# Side-chain swaps in a minibinder against the ribonuclease P protein component

A tyrosine on the face of a beta sheet marks this site on the ribonuclease P protein component. Small nonpolar residues lie beside it, and lysines and arginines line the edges. Every structure here was computed, and the consequence of each swap was deduced from how a model rated the predicted interface, with nothing measured.

Target sequence: MRQPESSRTARSKRAFSNSYFTLYAGFPSTKKQELKLAFGARTGTAVVRNKAKRLAREAFRLNRHQLPVGIEIVIAAKKGIGALSRRKLRGQILDLFEYACKLSPPSFSEAVRPGDTSERC

Starting binder sequence: PPKFAYLSVEEIERRLEKVDPDMLELMKALYKIGAEAWVYEMILEEARNKISEEAYELAVAYYYKEILQ

Backbone model:
Amino acid sequence: MRQPESSRTARSKRAFSNSYFTLYAGFPSTKKQELKLAFGARTGTAVVRNKAKRLAREAFRLNRHQLPVGIEIVIAAKKGIGALSRRKLRGQILDLFEYACKLSPPSFSEAVRPGDTSERC
Amino acid sequence: PPKFAYLSVEEIERRLEKVDPDMLELMKALYKIGAEAWVYEMILEEARNKISEEAYELAVAYYYKEILQ
Repeated sequence: MRQPESSRTARSKRAFSNSYFTLYAGFPSTKKQELKLAFGARTGTAVVRNKAKRLAREAFRLNRHQLPVGIEIVIAAKKGIGALSRRKLRGQILDLFEYACKLSPPSFSEAVRPGDTSERC
Repeated sequence: PPKFAYLSVEEIERRLEKVDPDMLELMKALYKIGAEAWVYEMILEEARNKISEEAYELAVAYYYKEILQ
């Protein structure tokens, strides 16, 4: 049986993929925006991975005012990011944030379900 | 339970390394950063149509045993 908090567990989840990265976005019940980076060792050297992480954190910081409230972002790298110039790498990352900035937090219209207020009796 | 849930995590990793090392690396990277269950679920749903059935079932078993158990 679903509980009254089920509307929060039905958070919208979104994904966007380009040639070198996938962004996953969720809206947990907190208001804090968060970024997590899952760049495995097979995606590039430590130098390349650290460069990509720095670029992603910079893009996150610069877009905070445009990002939806409460968004949690996880970015996973695909193989081959080591072959990219800095310009191409940055562009691939910025495309992810362009997508994320257009997202909306999930609707909570389910919060008006009769079960939540049935006990007024 | 998942098809390969009877295997140890070590054997799941060994088999997944052979059939799809990129998926194994992703799953381990997610574990290292403490990714929540919803992330794993999105990644597995996206992967279902992109990787072999064997790799998918191994990855699901990994998620079941390392994150849900």

The 69-residue minibinder met the target with two helices. Helix 2 ran along the target from K36 to R42, while helix 3 covered the sheet around the tyrosine, Y24. Each mutant was made from the best design so far, the incumbent, and compared with it.

1. E46T replaced a helix 3 glutamate that hydrogen-bonded to target Y24. The swap was predicted to be tolerated, and the incumbent stayed. Threonine only grazed the tyrosine, suggesting that the hydrogen bond contributed little.

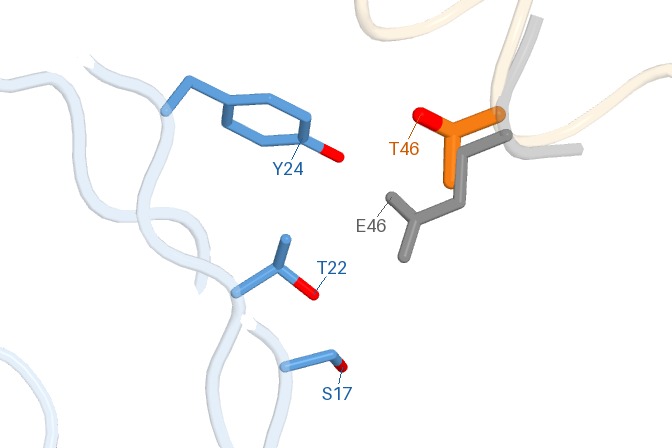
E46T beside target S17, T22 and Y24, with the old side chain gray, the new one orange and target residues blue. The close-ups each come from a single predicted structure, whose polar contacts are dashed; the text counts only contacts that most of the models share.

2. M42E changed the helix 3 methionine that lay against target K13, R14, A15 and Y24. This mutant was predicted to bind far more weakly. Glutamate scarcely reached Y24, and the binder shifted, losing helix 2 contacts with target A41 and R42. A charge was probably costly in this partly nonpolar spot.

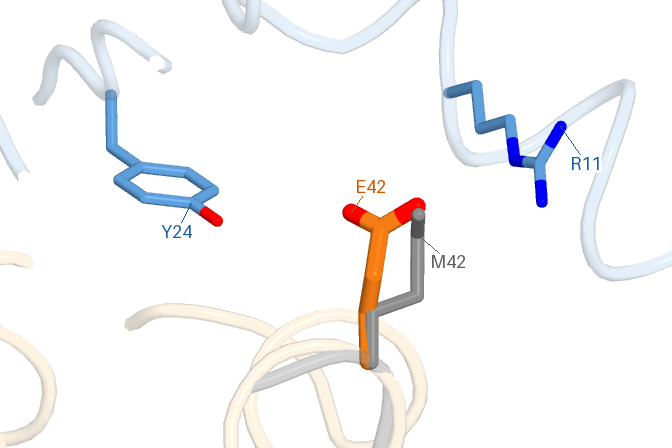
M42E near target R11 and Y24, with the old binder laid onto the new pose.

3. W38L exchanged the helix 3 tryptophan that spanned target K13, Y24, A25, G26 and E72. The swap was expected to reduce affinity sharply. The mutant could not be placed reliably on the target, perhaps because leucine cannot cover the sheet as a broad, flat ring does.

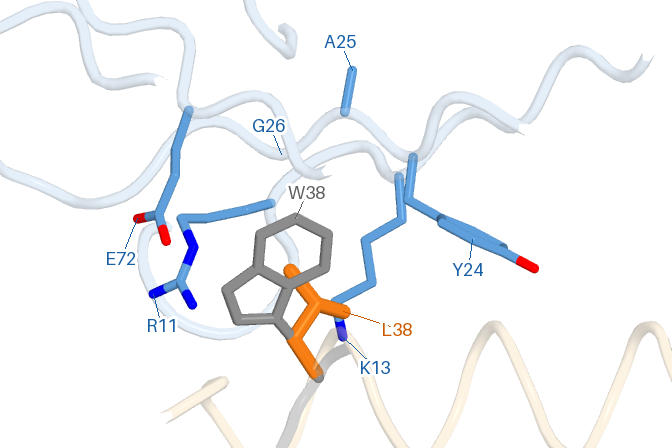
W38L laid onto the earlier pose, among target K13, Y24, A25, G26 and E72.

4. M42A cut back the binder methionine that touched target K13, R14, A15 and Y24. Predicted binding was about the same, and methionine was retained. Alanine contacted only Y24, so the trouble with glutamate likely came from its charge more than from lost packing.

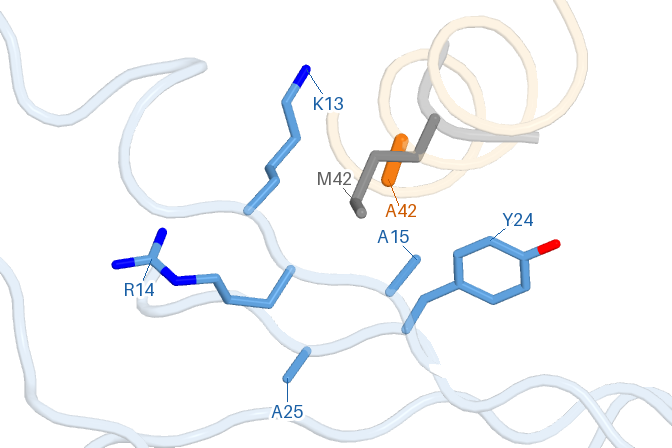
M42A with target K13, R14, A15 and Y24.

5. I33V shortened a helix 2 isoleucine resting on target K36, L37 and A38. The swap was predicted to be advantageous, and this mutant became the incumbent. Valine leaned mainly on K36. A smaller nonpolar group may have let the helix sit more comfortably against the strand.

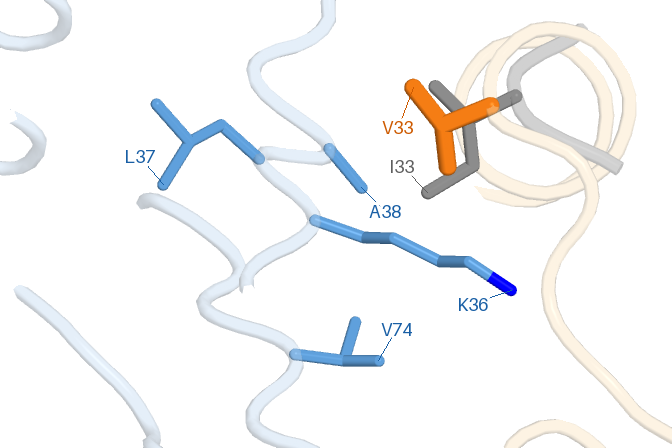
I33V with target K36, L37, A38 and V74.

6. A35W enlarged an alanine in the binder loop between helices 2 and 3, where it brushed target K36. It was predicted to impair binding severely. Tryptophan also made only glancing contact with K36, so the contacts did not explain the loss.

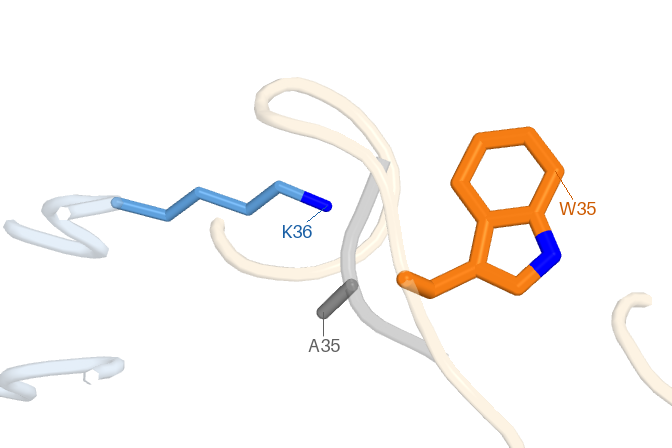
A35W next to target K36.

7. W38H put a smaller ring in place of the tryptophan covering target K13, Y24, A25, G26 and E72. Weaker binding was predicted. Histidine kept only G26, and binder M42 lost touch with target K13 and A15. The setback was milder than with leucine, hinting that a flat ring preserved part of the fit.

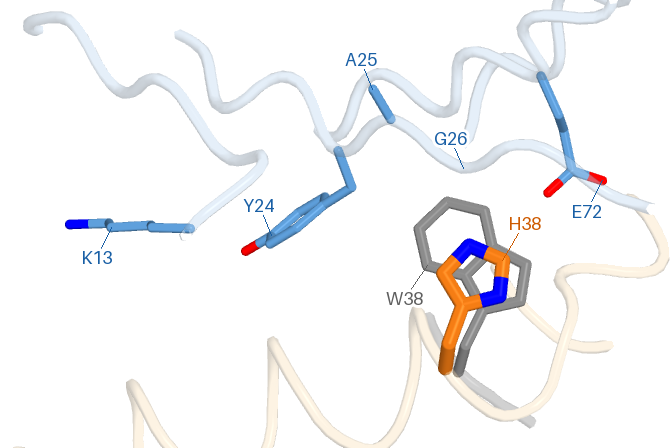
W38H among target K13, Y24, A25, G26 and E72.

8. I43V trimmed the helix 3 isoleucine that pressed on target Y24. This was expected to enhance affinity, and it joined I33V in the incumbent. Valine still lay against the tyrosine. The unchanged contact offered no clear explanation, though relief of crowding was possible.

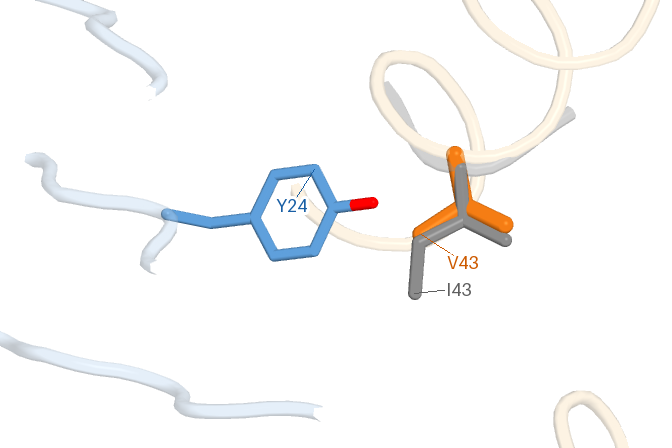
I43V beside target Y24.

9. M42R placed a positive charge where the binder methionine met target K13, R14, A15 and Y24. The swap was predicted to be damaging. The new arginine hydrogen-bonded to the backbone of target S12, while binder E46 lost its bond to target Y24. Given the glutamate and alanine results, the position seemed to disfavor charge of either sign.

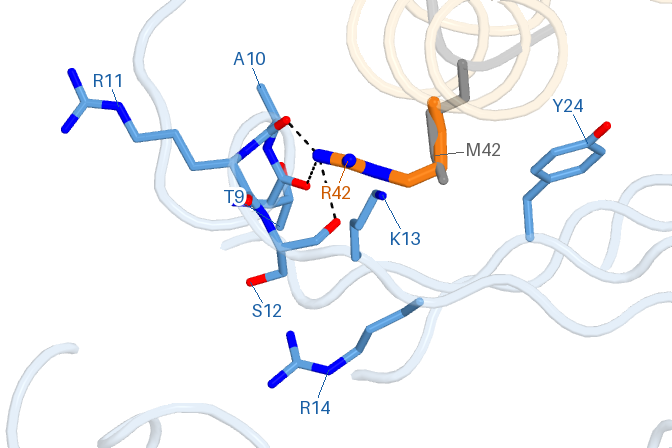
M42R with target S12, K13, R14 and Y24.

10. V43T introduced a hydroxyl at the binder valine lying against target Y24. The mutant was predicted to bind more weakly, although threonine formed a hydrogen bond to the tyrosine. Since valine and threonine are similar in shape, that bond probably failed to repay the cost of taking a polar group out of water.

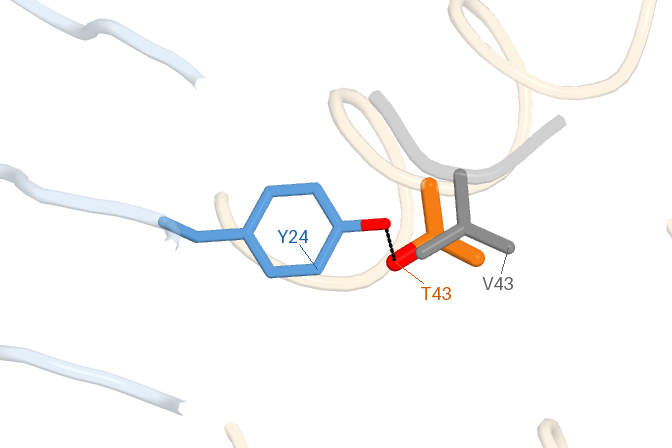
V43T beside target Y24.

11. V33N replaced the binder valine that, in this incumbent, touched target K36 and A38. A large drop in affinity was expected. Asparagine hydrogen-bonded to the backbone of target L37, and the bond from binder E46 to target Y24 disappeared. Here too, a polar contact appeared to be a poor substitute for compact nonpolar packing.

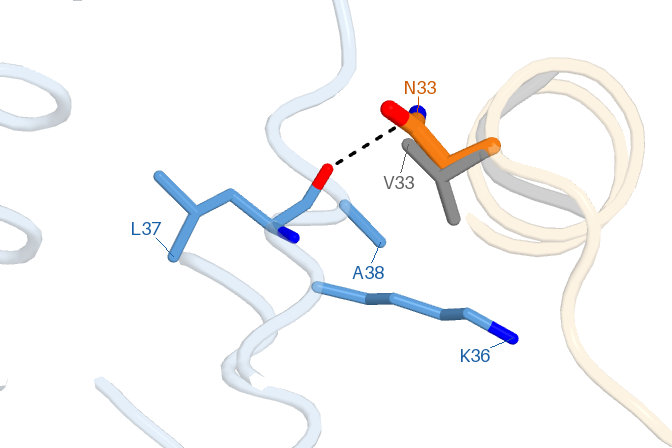
V33N with target K36, L37 and A38.

12. W38E substituted an acid for the tryptophan lying across target K13, Y24, A25, G26 and E72. It was predicted to be highly damaging, and no dependable binding arrangement emerged. Losing the ring was the likely cause, possibly compounded by repulsion from target E72.

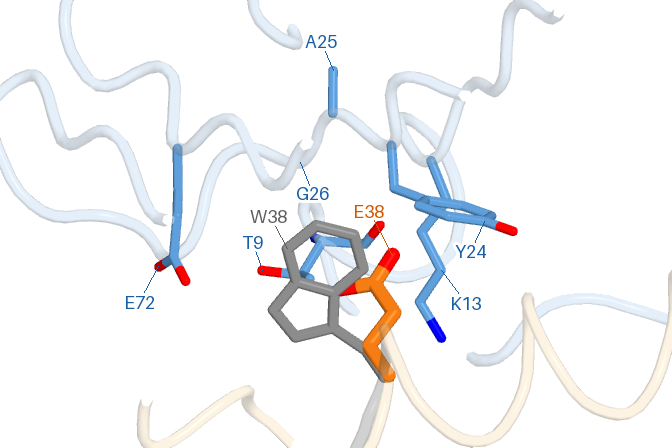
W38E laid onto the earlier pose, among target K13, Y24, A25, G26 and E72.

13. P21F changed a helix 2 proline that sat against target R42. The swap was predicted to impair binding. Phenylalanine touched the same arginine, leaving the contacts uninformative, but proline's rigid backbone may have helped shape this end of the helix.

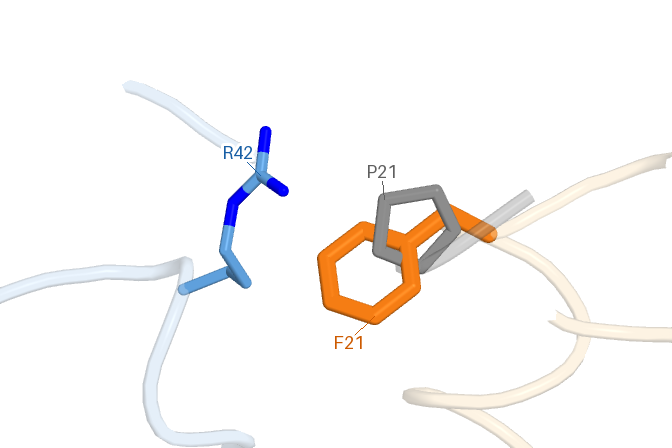
P21F next to target R42.

14. E25D shortened a helix 2 glutamate that hydrogen-bonded to the backbone of target A41 and leaned on target R42. The mutant was predicted to bind more tightly and took over as the incumbent. Aspartate nestled against target G40, A41 and R42, bonding to the backbones of the latter two. Backbone NH groups are exposed at the start of a helix, and the shorter acid was probably better placed to cap them.

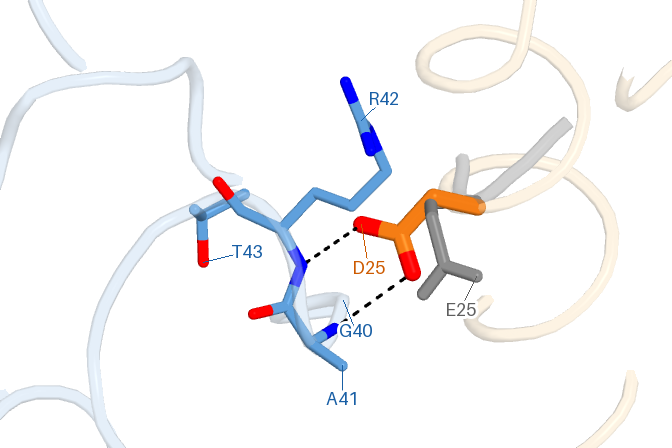
E25D with target G40, A41, R42 and T43.

15. D22W removed a helix 2 aspartate that formed salt bridges with target R42 and K79. Little change in affinity was expected, and the incumbent stood. Tryptophan lay against target R42, T43 and K79, so added packing may have offset the lost charge pairs.

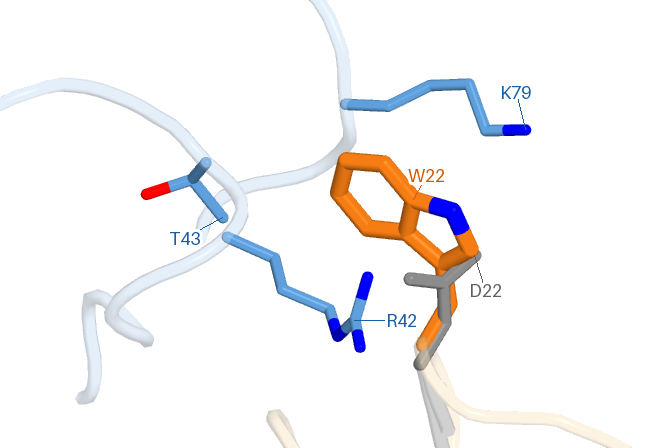
D22W with target R42, T43 and K79.

16. L26V shrank a helix 2 leucine that just reached target A76. The swap was predicted to be tolerated but was not kept. Valine had no consistent target contact, and a new salt bridge between binder E41 and target K13 brought no evident net benefit.

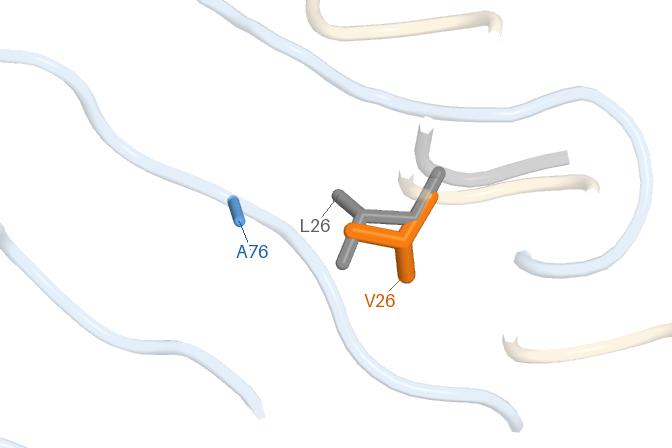
L26V near target A76.

17. E41L altered a helix 3 glutamate with no lasting contact to the target. Modelled binding held level, leaving the incumbent in place. Leucine likewise found no steady partner, although binder W38 gained contact with target A10 and binder V39 with target Y24. The position appeared peripheral.

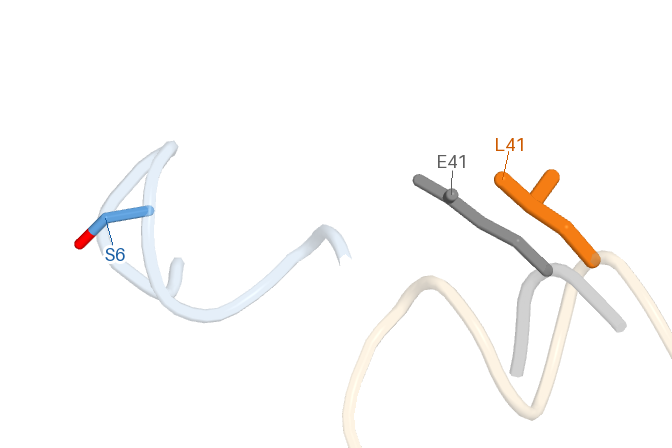
E41L near target S6.

18. L26I moved the branch point of the binder leucine that skimmed target A76. The swap was predicted to be neutral, and leucine remained. Like valine, isoleucine made no persistent contact, suggesting that this position did little at the interface.

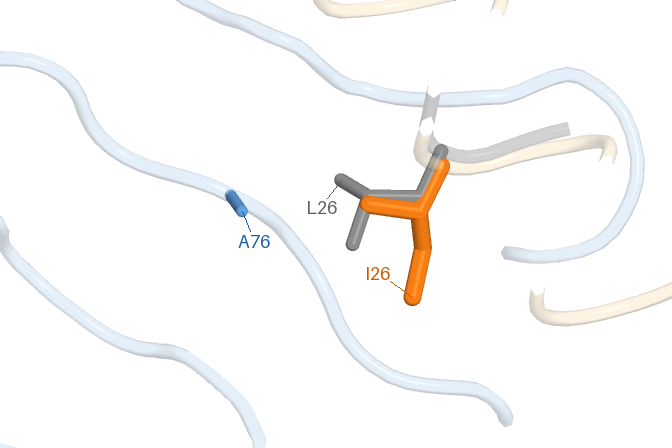
L26I near target A76.

19. E46Q neutralized the binder glutamate that hydrogen-bonded to target Y24. It was predicted to be tolerated, without displacing the incumbent. Glutamine preserved the bond. Taken with the threonine mutant, this implied that neither the charge nor the bond mattered much.

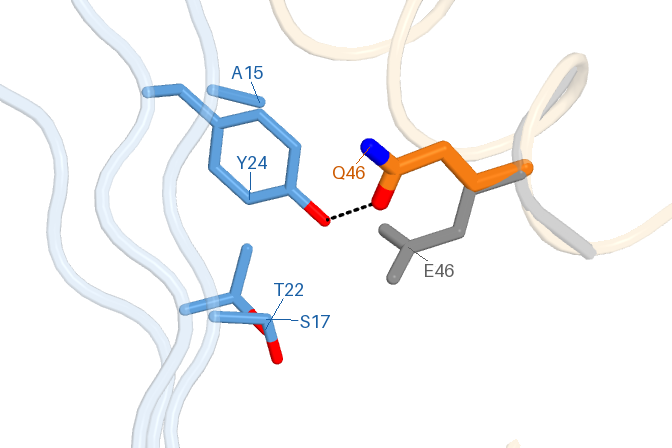
E46Q with target A15, S17, T22 and Y24.

The best design overall was mutant 14, carrying E25D+I33V+I43V. It was predicted to bind far more tightly than the starting binder, and its interface was modelled with confidence.

Final binder sequence: PPKFAYLSVEEIERRLEKVDPDMLDLMKALYKVGAEAWVYEMVLEEARNKISEEAYELAVAYYYKEILQ

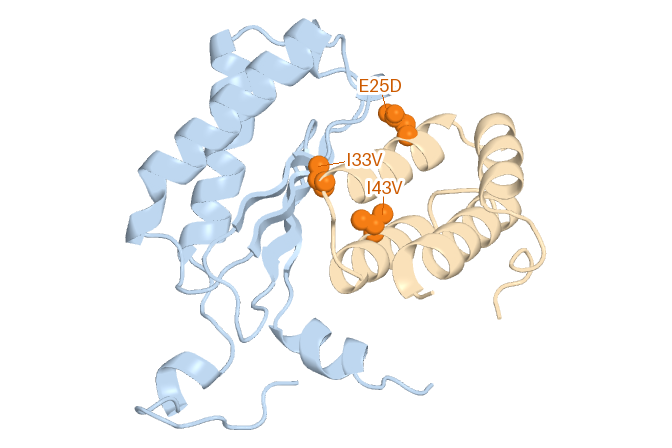
The final complex, with the target pale blue, the binder pale orange and the side chains changed by E25D+I33V+I43V as orange spheres.

For this target, the predictions favored a broad aromatic ring at binder position 38, lying over target Y24 to G26, and no replacement tried there matched tryptophan. They also favored compact nonpolar side chains at binder position 43, against target Y24, and position 33, against target K36 and A38. At both, valine outranked the larger isoleucine and a polar alternative. At binder position 25 they preferred a short acid that could engage the backbone of target A41 and R42.

Binder positions 22, 26, 41 and 46 accepted the swaps tried, and position 42 took either methionine or alanine. The predictions argued against a charge at binder position 42, bulky aromatics at 21 or 35, and trading nonpolar packing at 33 or 43 for a hydrogen bond.